Side-chain swaps in a minibinder against a DUF4411 family protein

The target was a DUF4411 family protein from Bifidobacterium.

Target sequence: MTQLPLINPTFLIDANCLIEPYNRYYSPQLALSTPFWRHLHDLVNTGQVAIIDKVRDEVYGHNCPEVDTWLDAVNSILVVCEEEDGIIQAYRTVLNQVANPENGYQPTAVREWGDRSIADPWLIATAKFYGANIVTFEQSQAELDRPWKHPKIPTVASQLEISTESLFTFMQDDGGF

Starting binder sequence: SSLKGKSSKEQLRIIEAEIHPKARIFTEDQIAAIKAKRAAGLGDEVPPELNVSDEELEALEEYLEELKELAKADALQ

A model of the two together, with the target as the first chain:
């Protein structure tokens, strides 16, 4: 046993699963929004859901003040992807998955994900490292649409045997909302 | 190449060096410059890192045209 993780999350959450609820479903003006954000905070604070630093950076870039404040409250417990060798090793695997045209991708796919600031491959890498699932609104790409110009989280995750589900499925079935 | 025992910075440099050739990232200007040099009989002046086959160059052109169509669709929505 070479290393024990500080947390052991079962789910990771992508940036749109924070931004879309703020903008569309659980805006701060709605009385029902408080139970959603409070419970999600508790899931992150206890380590059951993890948020990676690359997702935090993406959310901050959307300039959503109330979500930014909410993220500040959990900032000390975010996963810092580049500080964990196992995540960097998984990141290599994810990039090589989309770089191989035999896996159904055009070169534009790995060009899109090949910048270390792009959260999506790090999200999959972190899920692989922890054995966690991913919460995302993205949709899988159809096999008939190969070769794919863009990588999508559910498509790539599925090829790496990582499960994904929508925020609504997570809330209904797995998150205890 | 092995990542073991290397700093995070070194590991990421290795990964990026591994990925860069697989992405084949050329700009429209680079493609046009390669085509112009080849048409003028100056193909040996193309930098080695840009010296792809005519077939690969054609595939890169097709990908760039598809990216332009996607960008036009986004701008119209």
């Amino acid at each position: 046993m070479t290393q024990l993780p500080l947390i052991n999350p079962t789910f990771l959450i992508d940036a749109n699963c924070l931004i879309e609820p703020y903008n569309r479903y659980y805006s701060p003006q709605l009385a029902l929004s408080t139970p959603f954000w409070r419970h999600l905070h508790d899931l992150v604070n206890t380590g059951q859901v993890a948020i990676i630093d690359k997702v935090r950076d993406e959310v901050y870039g959307h300039n959503c003040p109330e979500v930014d404040t909410w993220l500040d409250a959990v900032n000390s417990i975010l996963v810092v992807c580049e500080e964990e060798d196992g995540i960097i090793q998984a990141y290599r695997t994810v990039l090589n998955q989309v770089a191989n045209p035999e896996n159904g991708y055009q070169p534009t796919a790995v060009r899109e994900w090949g910048d270390r600031s792009i959260a999506d491959p790090w999200l999959i890498a972190t899920a692989k490292f922890y054995g966690a699932n991913i919460v995302t609104f993205e949709q899988s790409q159809a096999e008939l649409d190969r070769p794919w110009k863009h990588p999508k989280i559910p498509t790539v995750a599925s090829q790496l045997e990582i499960s994904t589900e929508s925020l609504f499925t997570f809330m209904q079935d797995d998150g205890g909302f | 190449s092995s990542l073991k025992g290397k700093s995070s910075k070194e590991q990421l440099r290795i990964i990026e060096a591994e990925i860069h050739p697989k992405a084949r990232i050329f700009t429209e200007d680079q493609i046009a410059a390669i085509k112009a040099k080849r048409a003028a009989g100056l193909g040996d002046e193309v930098p080695p890192e840009l010296n792809v086959s005519d077939e690969e160059l054609e595939a890169l052109e097709e990908y760039l045209e598809e990216l332009k169509e996607l960008a036009k669709a986004d701008a119209l929505q």

Binding was never measured; all structures and outcomes described here were computational predictions.

Trial 1. E16D+Q30F altered the binder's first helix, where E16 formed a salt bridge with target R116 and Q30 had no stable partner. The predicted effect on target engagement was a large improvement over the starting design, and this variant became the incumbent. D16 kept the salt bridge, while F30 lay against target Q106, P107 and P147. The binder shifted, bringing its F26 onto target A99 and P101 and giving up a few other contacts. An aromatic ring suits proline-rich surfaces and may have anchored this end of the helix, although neither swap was tested alone.

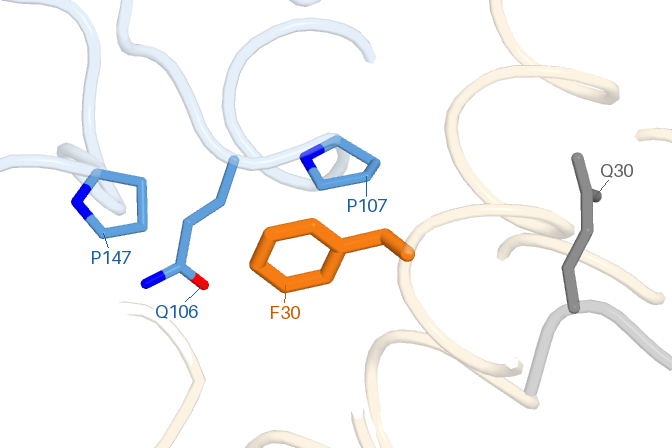
Q30F beside target Q106, P107 and P147, with the old binder overlaid on the new pose (old side chain gray, new orange, target residues blue). Here and below, any dashes link polar atoms that lie close in one sampled model; the text goes by what most predictions agree on, which may be fewer bonds.

Trial 2. E18N+F26D changed two first-helix residues. E18 made a salt bridge with target R92 and a hydrogen bond with N96, while F26 covered target A99, P101, Q106, P107 and V110. Predicted binding was impaired, and the incumbent stood. N18 found no lasting partner, and D26 reached only target P101. Losing a charge pair and placing a carboxylate on a largely nonpolar patch were both plausible costs.

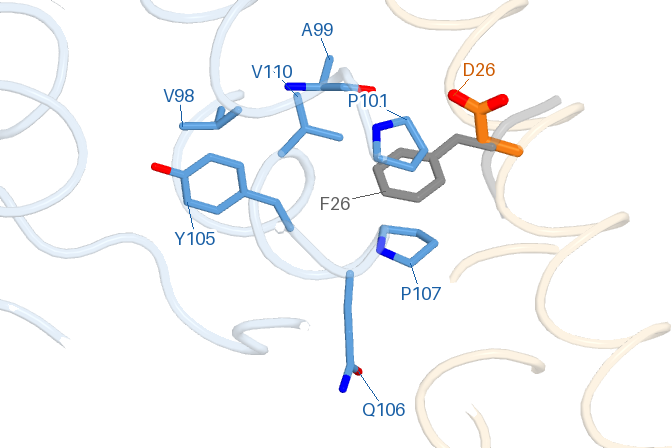
F26D among target A99, P101, Q106, P107 and V110.

Trial 3. Y63W+A73E lay in the binder's second helix. Y63 rested on target P107 and R111 and hydrogen-bonded to the R111 backbone; A73 had no regular contact. With these swaps in place, the binder matched the incumbent in the model and was not adopted. W63 spread over target P107, T108, V110 and R111, bonding to the P107 backbone instead, and E73 stayed unengaged. The site apparently had room for a larger ring without rewarding it.

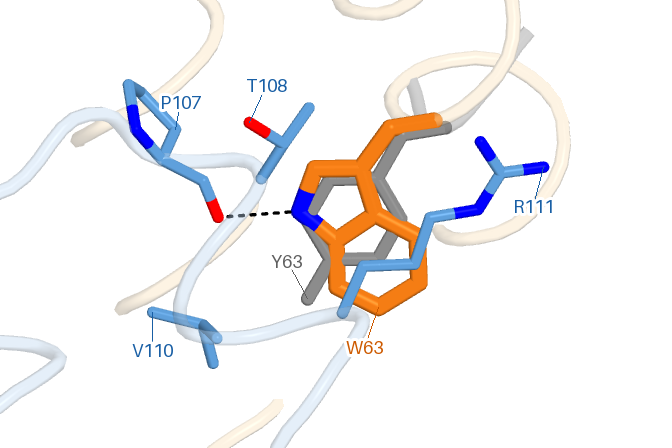
Y63W beside target P107, T108, V110 and R111.

Trial 4. V52A+E58K replaced a loop valine that grazed target Q106 and a second-helix glutamate with no stable partner. The variant was predicted to bind about as well as the incumbent, which was retained. Neither new residue held a target contact, so both positions were probably too peripheral for a smaller side chain or a reversed charge to matter.

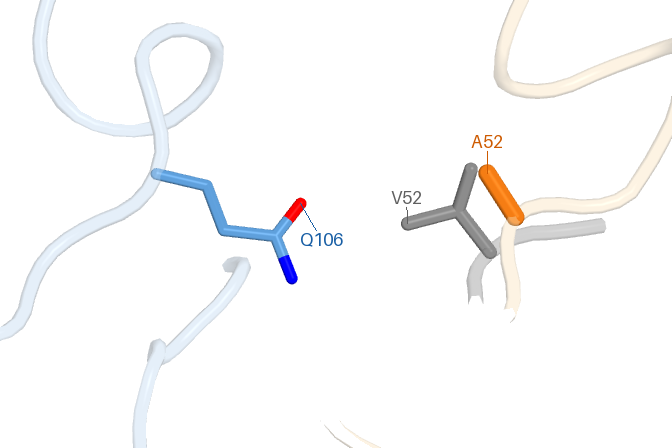
V52A near target Q106.

Trial 5. Q11Y+E18R acted on the first helix, where Q11 hydrogen-bonded to target D85 and leaned on I88, and E18 held target R92 and N96. Computed target engagement fell far below that of the incumbent. Y11 lay against target I88 and Q89 without the hydrogen bond, and R18 had no persistent contact. Binder S1 also lost its backbone hydrogen bond to target R92, and binder L3 left target Q89. Repulsion between the two arginines and crowding by the tyrosine could each have contributed.

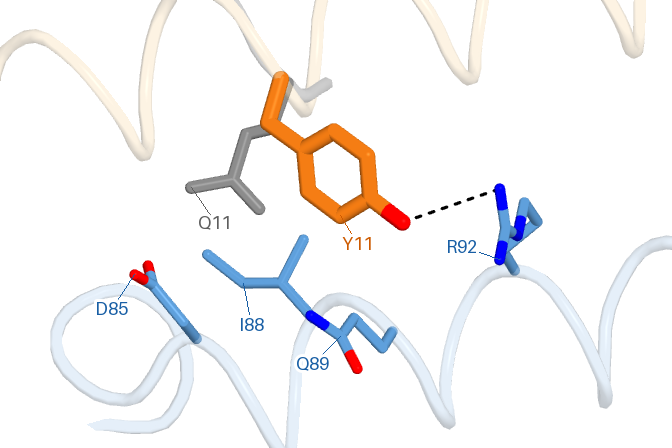
Q11Y among target D85, I88, Q89 and R92.

Trial 6. E56A+E62M removed two second-helix acids: E56, salt-bridged to target K149, and E62, which only brushed target R111. Binding was predicted to be preserved, and the incumbent remained. Neither replacement engaged the target, and binder F30 lost touch with target P147. The K149 bridge seemed dispensable, perhaps because exposed charges are almost as well satisfied by water.

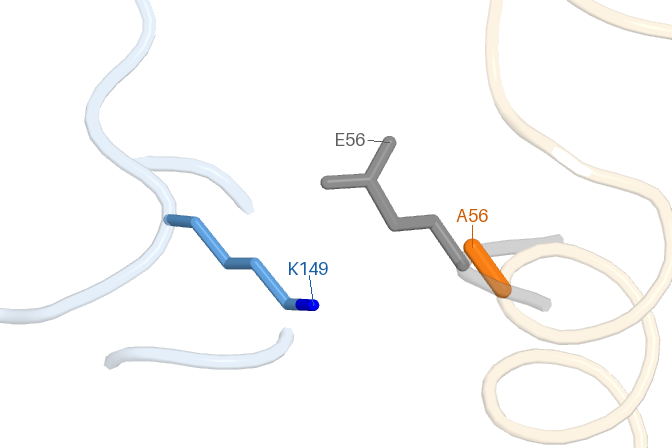
E56A near target K149.

Trial 7. Q11F+E18W put aromatic rings in place of the glutamine bonded to target D85 and the glutamate paired with target R92 and N96. The modelled binder underperformed the incumbent by a wide margin. F11 scarcely reached target I88 and Q89, while W18 lay on R92 and N96 without the former polar bonds. Binder S1 and L3 again lost their contacts, as did the backbone of binder L12, previously bonded to target R116. Bulk evidently could not replace polar pairing here, though the two swaps' shares were unresolved.

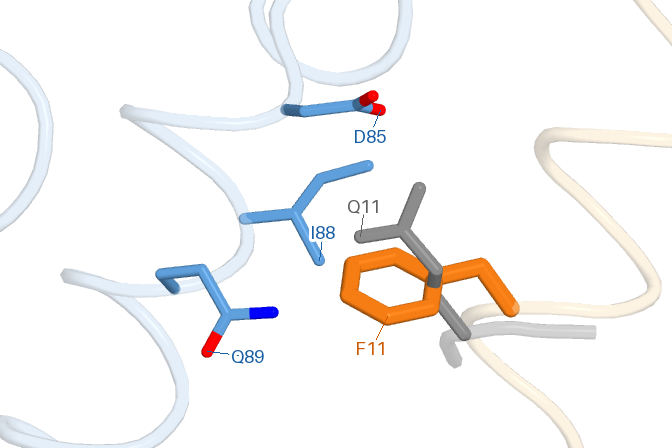
Q11F beside target D85, I88 and Q89.

Trial 8. E18D+Y63F shortened the acid that held target R92 and N96 and removed the hydroxyl from the ring on target P107 and R111. The variant was expected to bind about the same as the incumbent and was not carried forward. D18 kept the R92 salt bridge without the N96 bond, and F63 touched only R111. Set beside trials 2, 5 and 7, this suggested that negative charge at position 18 mattered more than length, and that the hydrogen bond from Y63 was optional.

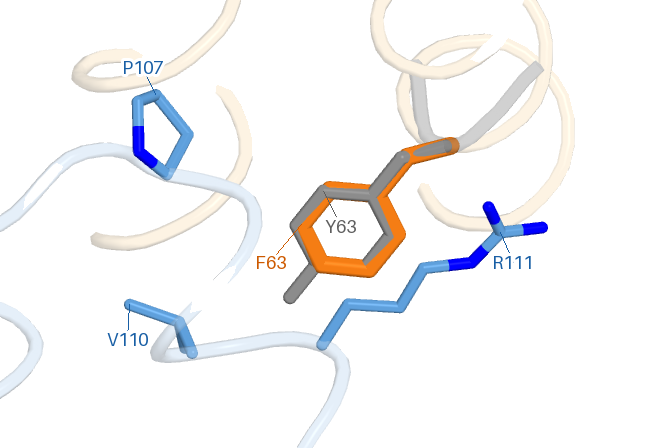
Y63F beside target P107, V110 and R111.

Trial 9. F26Y+Y63K altered the two rings flanking target P107, of which F26 also reached target A99, P101, Q106 and V110, and Y63 target R111. Predicted engagement was reduced relative to the incumbent. Y26 gained a hydrogen bond to the backbone of target Y105 but left A99 and V110, and K63 touched only target T108. Binder T27 and L60 both lost P107. Thinner packing around that proline, or a lysine placed near target R111, may have outweighed the new bond.

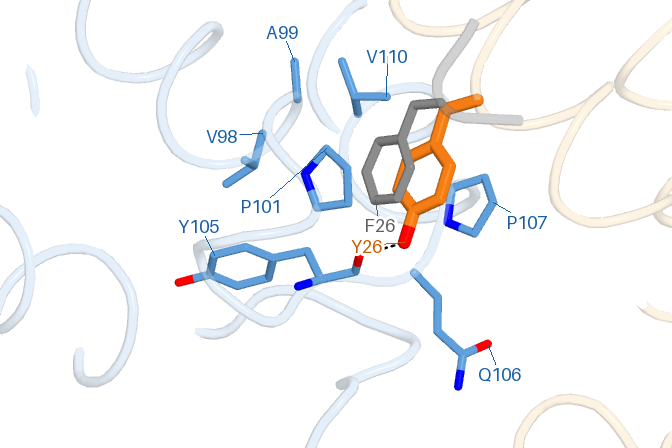
F26Y among target A99, P101, Y105, Q106, P107 and V110.

Trial 10. S1A+E62L changed the N-terminal serine, whose backbone bonded to target R92, and the glutamate at the fringe of target R111. Modelled binding was preserved, leaving the incumbent in place. A1 made the same bond, as expected of an interaction that needs no particular side chain, and L62 found no partner.

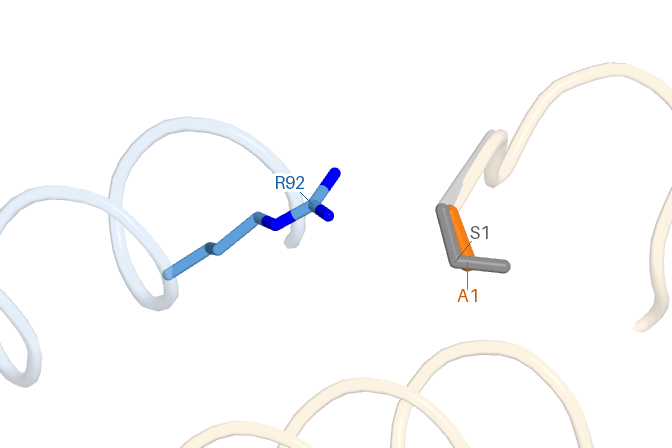
S1A beside target R92.

Trial 11. S8M+L12T lay early in the first helix. S8 skimmed target E82 and I88, whereas L12 nestled among target E82, Y91, R116 and W122. With this pair in place, the binder was predicted to underperform the incumbent. M8 rested on E82, T12 retained only R116, and binder Q11 lost its bond to target D85. Threonine was probably too small and polar to fill the space by the two target aromatics, although an effect of M8 could not be excluded.

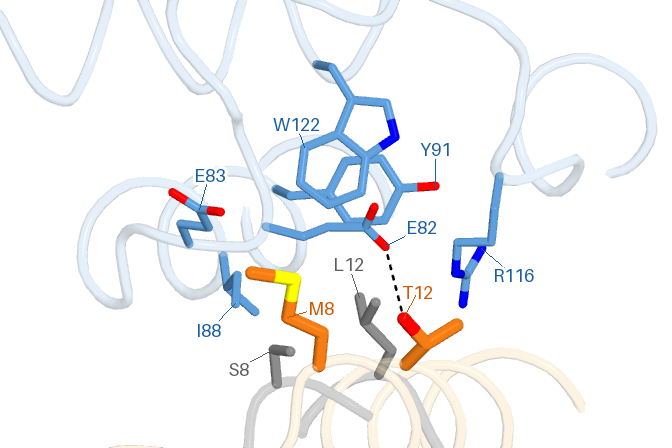
L12T and S8M near target E82, I88, Y91, R116 and W122.

Trial 12. I15Y+E49M replaced a first-helix isoleucine lying on target R92 and a loop glutamate lying on target P147. The variant was predicted to bind less well than the incumbent. M49 kept the proline contact, and Y15 touched target I88 as well as R92. However, binder S1 and L3 lost their contacts, and binder E18 lost its bond to target N96. These losses clustered around position 15, making crowding by the tyrosine the likelier cause.

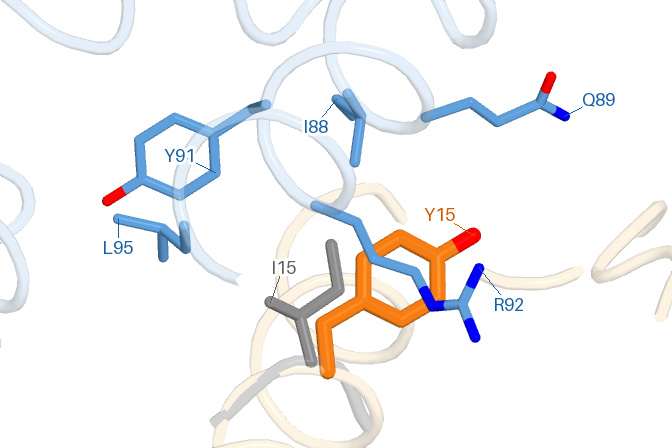
I15Y among target I88, Q89, Y91, R92 and L95.

Trial 13. F30Y+E62L added a hydroxyl to the ring on target Q106, P107 and P147 and again replaced the glutamate bordering target R111. Computed engagement was comparable to that of the incumbent, which stood. Y30 kept Q106 and P107 but not P147, and L62 remained free. Either ring appeared adequate for covering the first two residues.

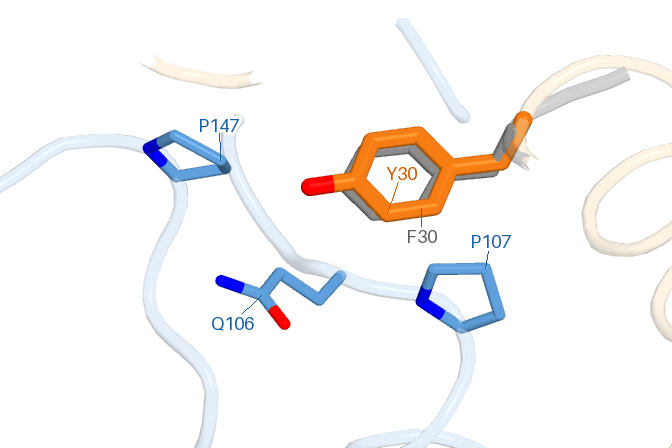
F30Y beside target Q106, P107 and P147.

Trial 14. E49Y+A71M changed the loop glutamate on target P147 and a second-helix alanine with no regular target contact. Predicted binding was improved, and the variant became the incumbent, carrying both swaps forward with E16D+Q30F. Y49 lay on P147, which binder F30 no longer touched, and M71 did not engage the target. Tyrosine may have stacked better on the proline, or methionine may have steadied the binder's fold; the contacts alone did not explain the gain.

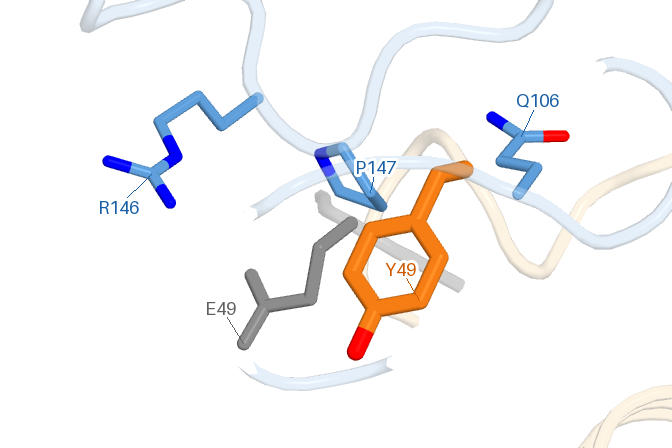
E49Y near target Q106, R146 and P147.

Trial 15. S1K+L60E replaced the serine whose backbone held target R92 and a second-helix leucine in faint contact with target P107 and T108. The resulting model matched the new incumbent without displacing it. K1 kept the backbone bond, and E60 hydrogen-bonded to T108, while binder E66 lost a salt bridge to target R111. These small exchanges may have cancelled, or simply counted for little.

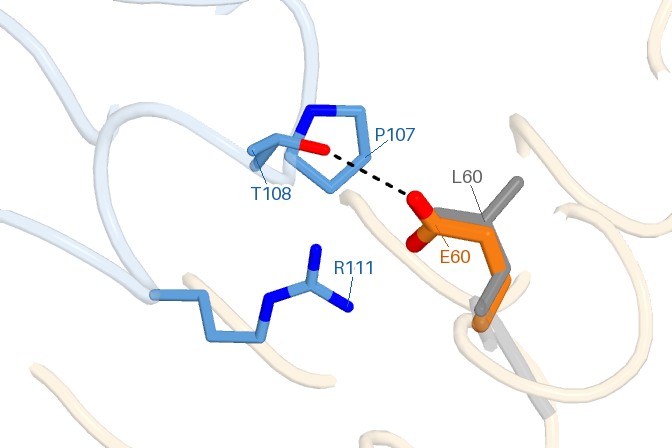
L60E beside target P107, T108 and R111.

Trial 16. L3R+A23K introduced positive charges in the N-terminal loop, where L3 rested on target Q89, and in the first helix, where A23 just reached target V110. The variant was predicted to bind far less well than the incumbent. R3 had no stable partner, and K23 lay on V110, which binder F26 vacated. The hydrogen bonds from binder S1 to target R92 and from binder E18 to target N96 also disappeared. Arginine may have unseated the N-terminus, and lysine may have intruded on a close nonpolar fit.

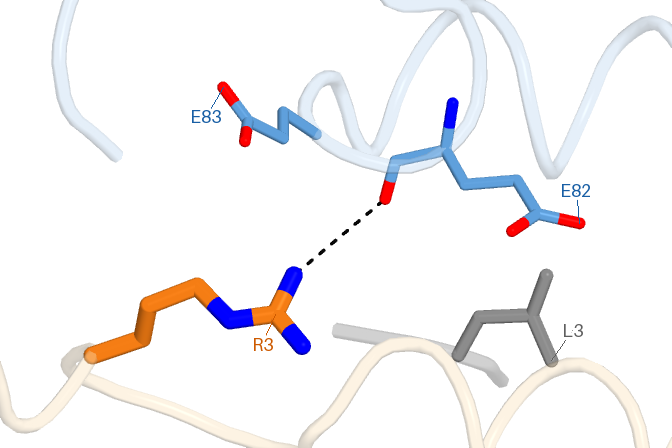
L3R with target E82 and E83, the old binder overlaid on the new pose.

Trial 17. F26V+E56T shrank the ring spanning target A99, P101, Y105, Q106, P107 and V110 and removed the acid paired with target K149. Predicted engagement was comparable to that of the incumbent, which was kept. V26 held only the two prolines, binder A23 settled on V110, and T56 had no partner. Since the variants with aspartate or tyrosine at position 26 had fared worse, nonpolar character perhaps mattered more than size.

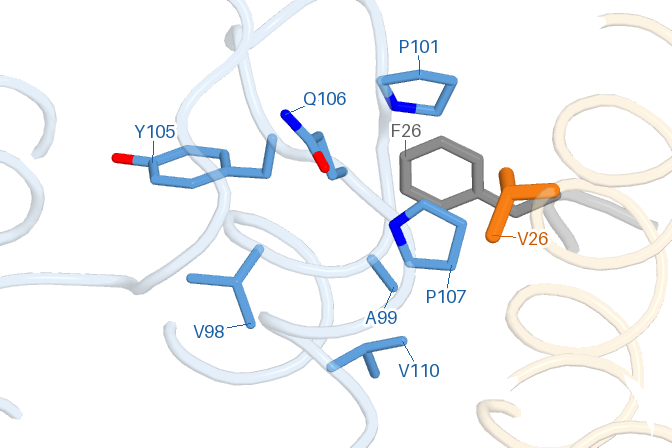
F26V among target A99, P101, Y105, Q106, P107 and V110.

Trial 18. L12F+E66K enlarged the leucine among target E82, Y91, R116 and W122 and reversed the second-helix charge paired with target R111. Binding was predicted to be preserved, and the incumbent stood. F12 kept all four neighbours and added target I88. K66 made no lasting contact, and binder D16 lost its salt bridge to target R116. The site seemed to accept a larger hydrophobic residue, whose packing may have offset the lost charge pairs.

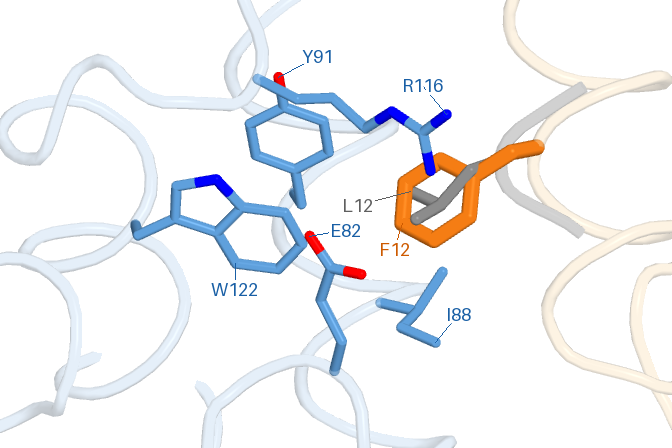
L12F among target E82, I88, Y91, R116 and W122.

The best design overall was that of trial 14, carrying E16D+Q30F+E49Y+A71M. It was predicted to bind far better than the starting design, with a confidently modelled interface.

Final binder sequence: SSLKGKSSKEQLRIIDAEIHPKARIFTEDFIAAIKAKRAAGLGDEVPPYLNVSDEELEALEEYLEELKELMKADALQ

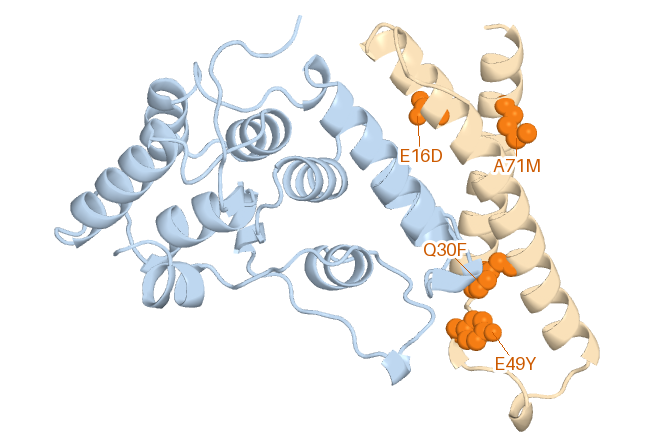
The final complex, with the target pale blue, the binder pale orange and side chains differing from the start shown as orange spheres.

The predictions favored a binder whose first helix joined two nonpolar sites. At one, position 12 suited leucine or phenylalanine against target Y91 and W122. At the other, around target P101 and P107, position 26 suited phenylalanine or valine and position 30 an aromatic ring. Between them, the favored design placed isoleucines at 15 and 19 along target R92, L95 and N96. Polar pairing was best served by an acid at 18 facing target R92 and glutamine at 11 facing target D85. Leucine at 3 also appeared useful, since every variant that lost its contact with target Q89 fared worse.

Any of three aromatic residues served at 63, beside target R111. Aspartate at 16, tyrosine at 49 and methionine at 71 accompanied the gains without being individually tested. The side chains at 1, 52, 56, 58, 60, 62, 66 and 73 tolerated change. Because the swaps came in pairs, the cautions remained inferences: the predictions disfavored aromatic bulk at 11 or 15, loss of the negative charge at 18, a small polar residue at 12, polar groups at 26, and positive charges at 3, 23 or 63.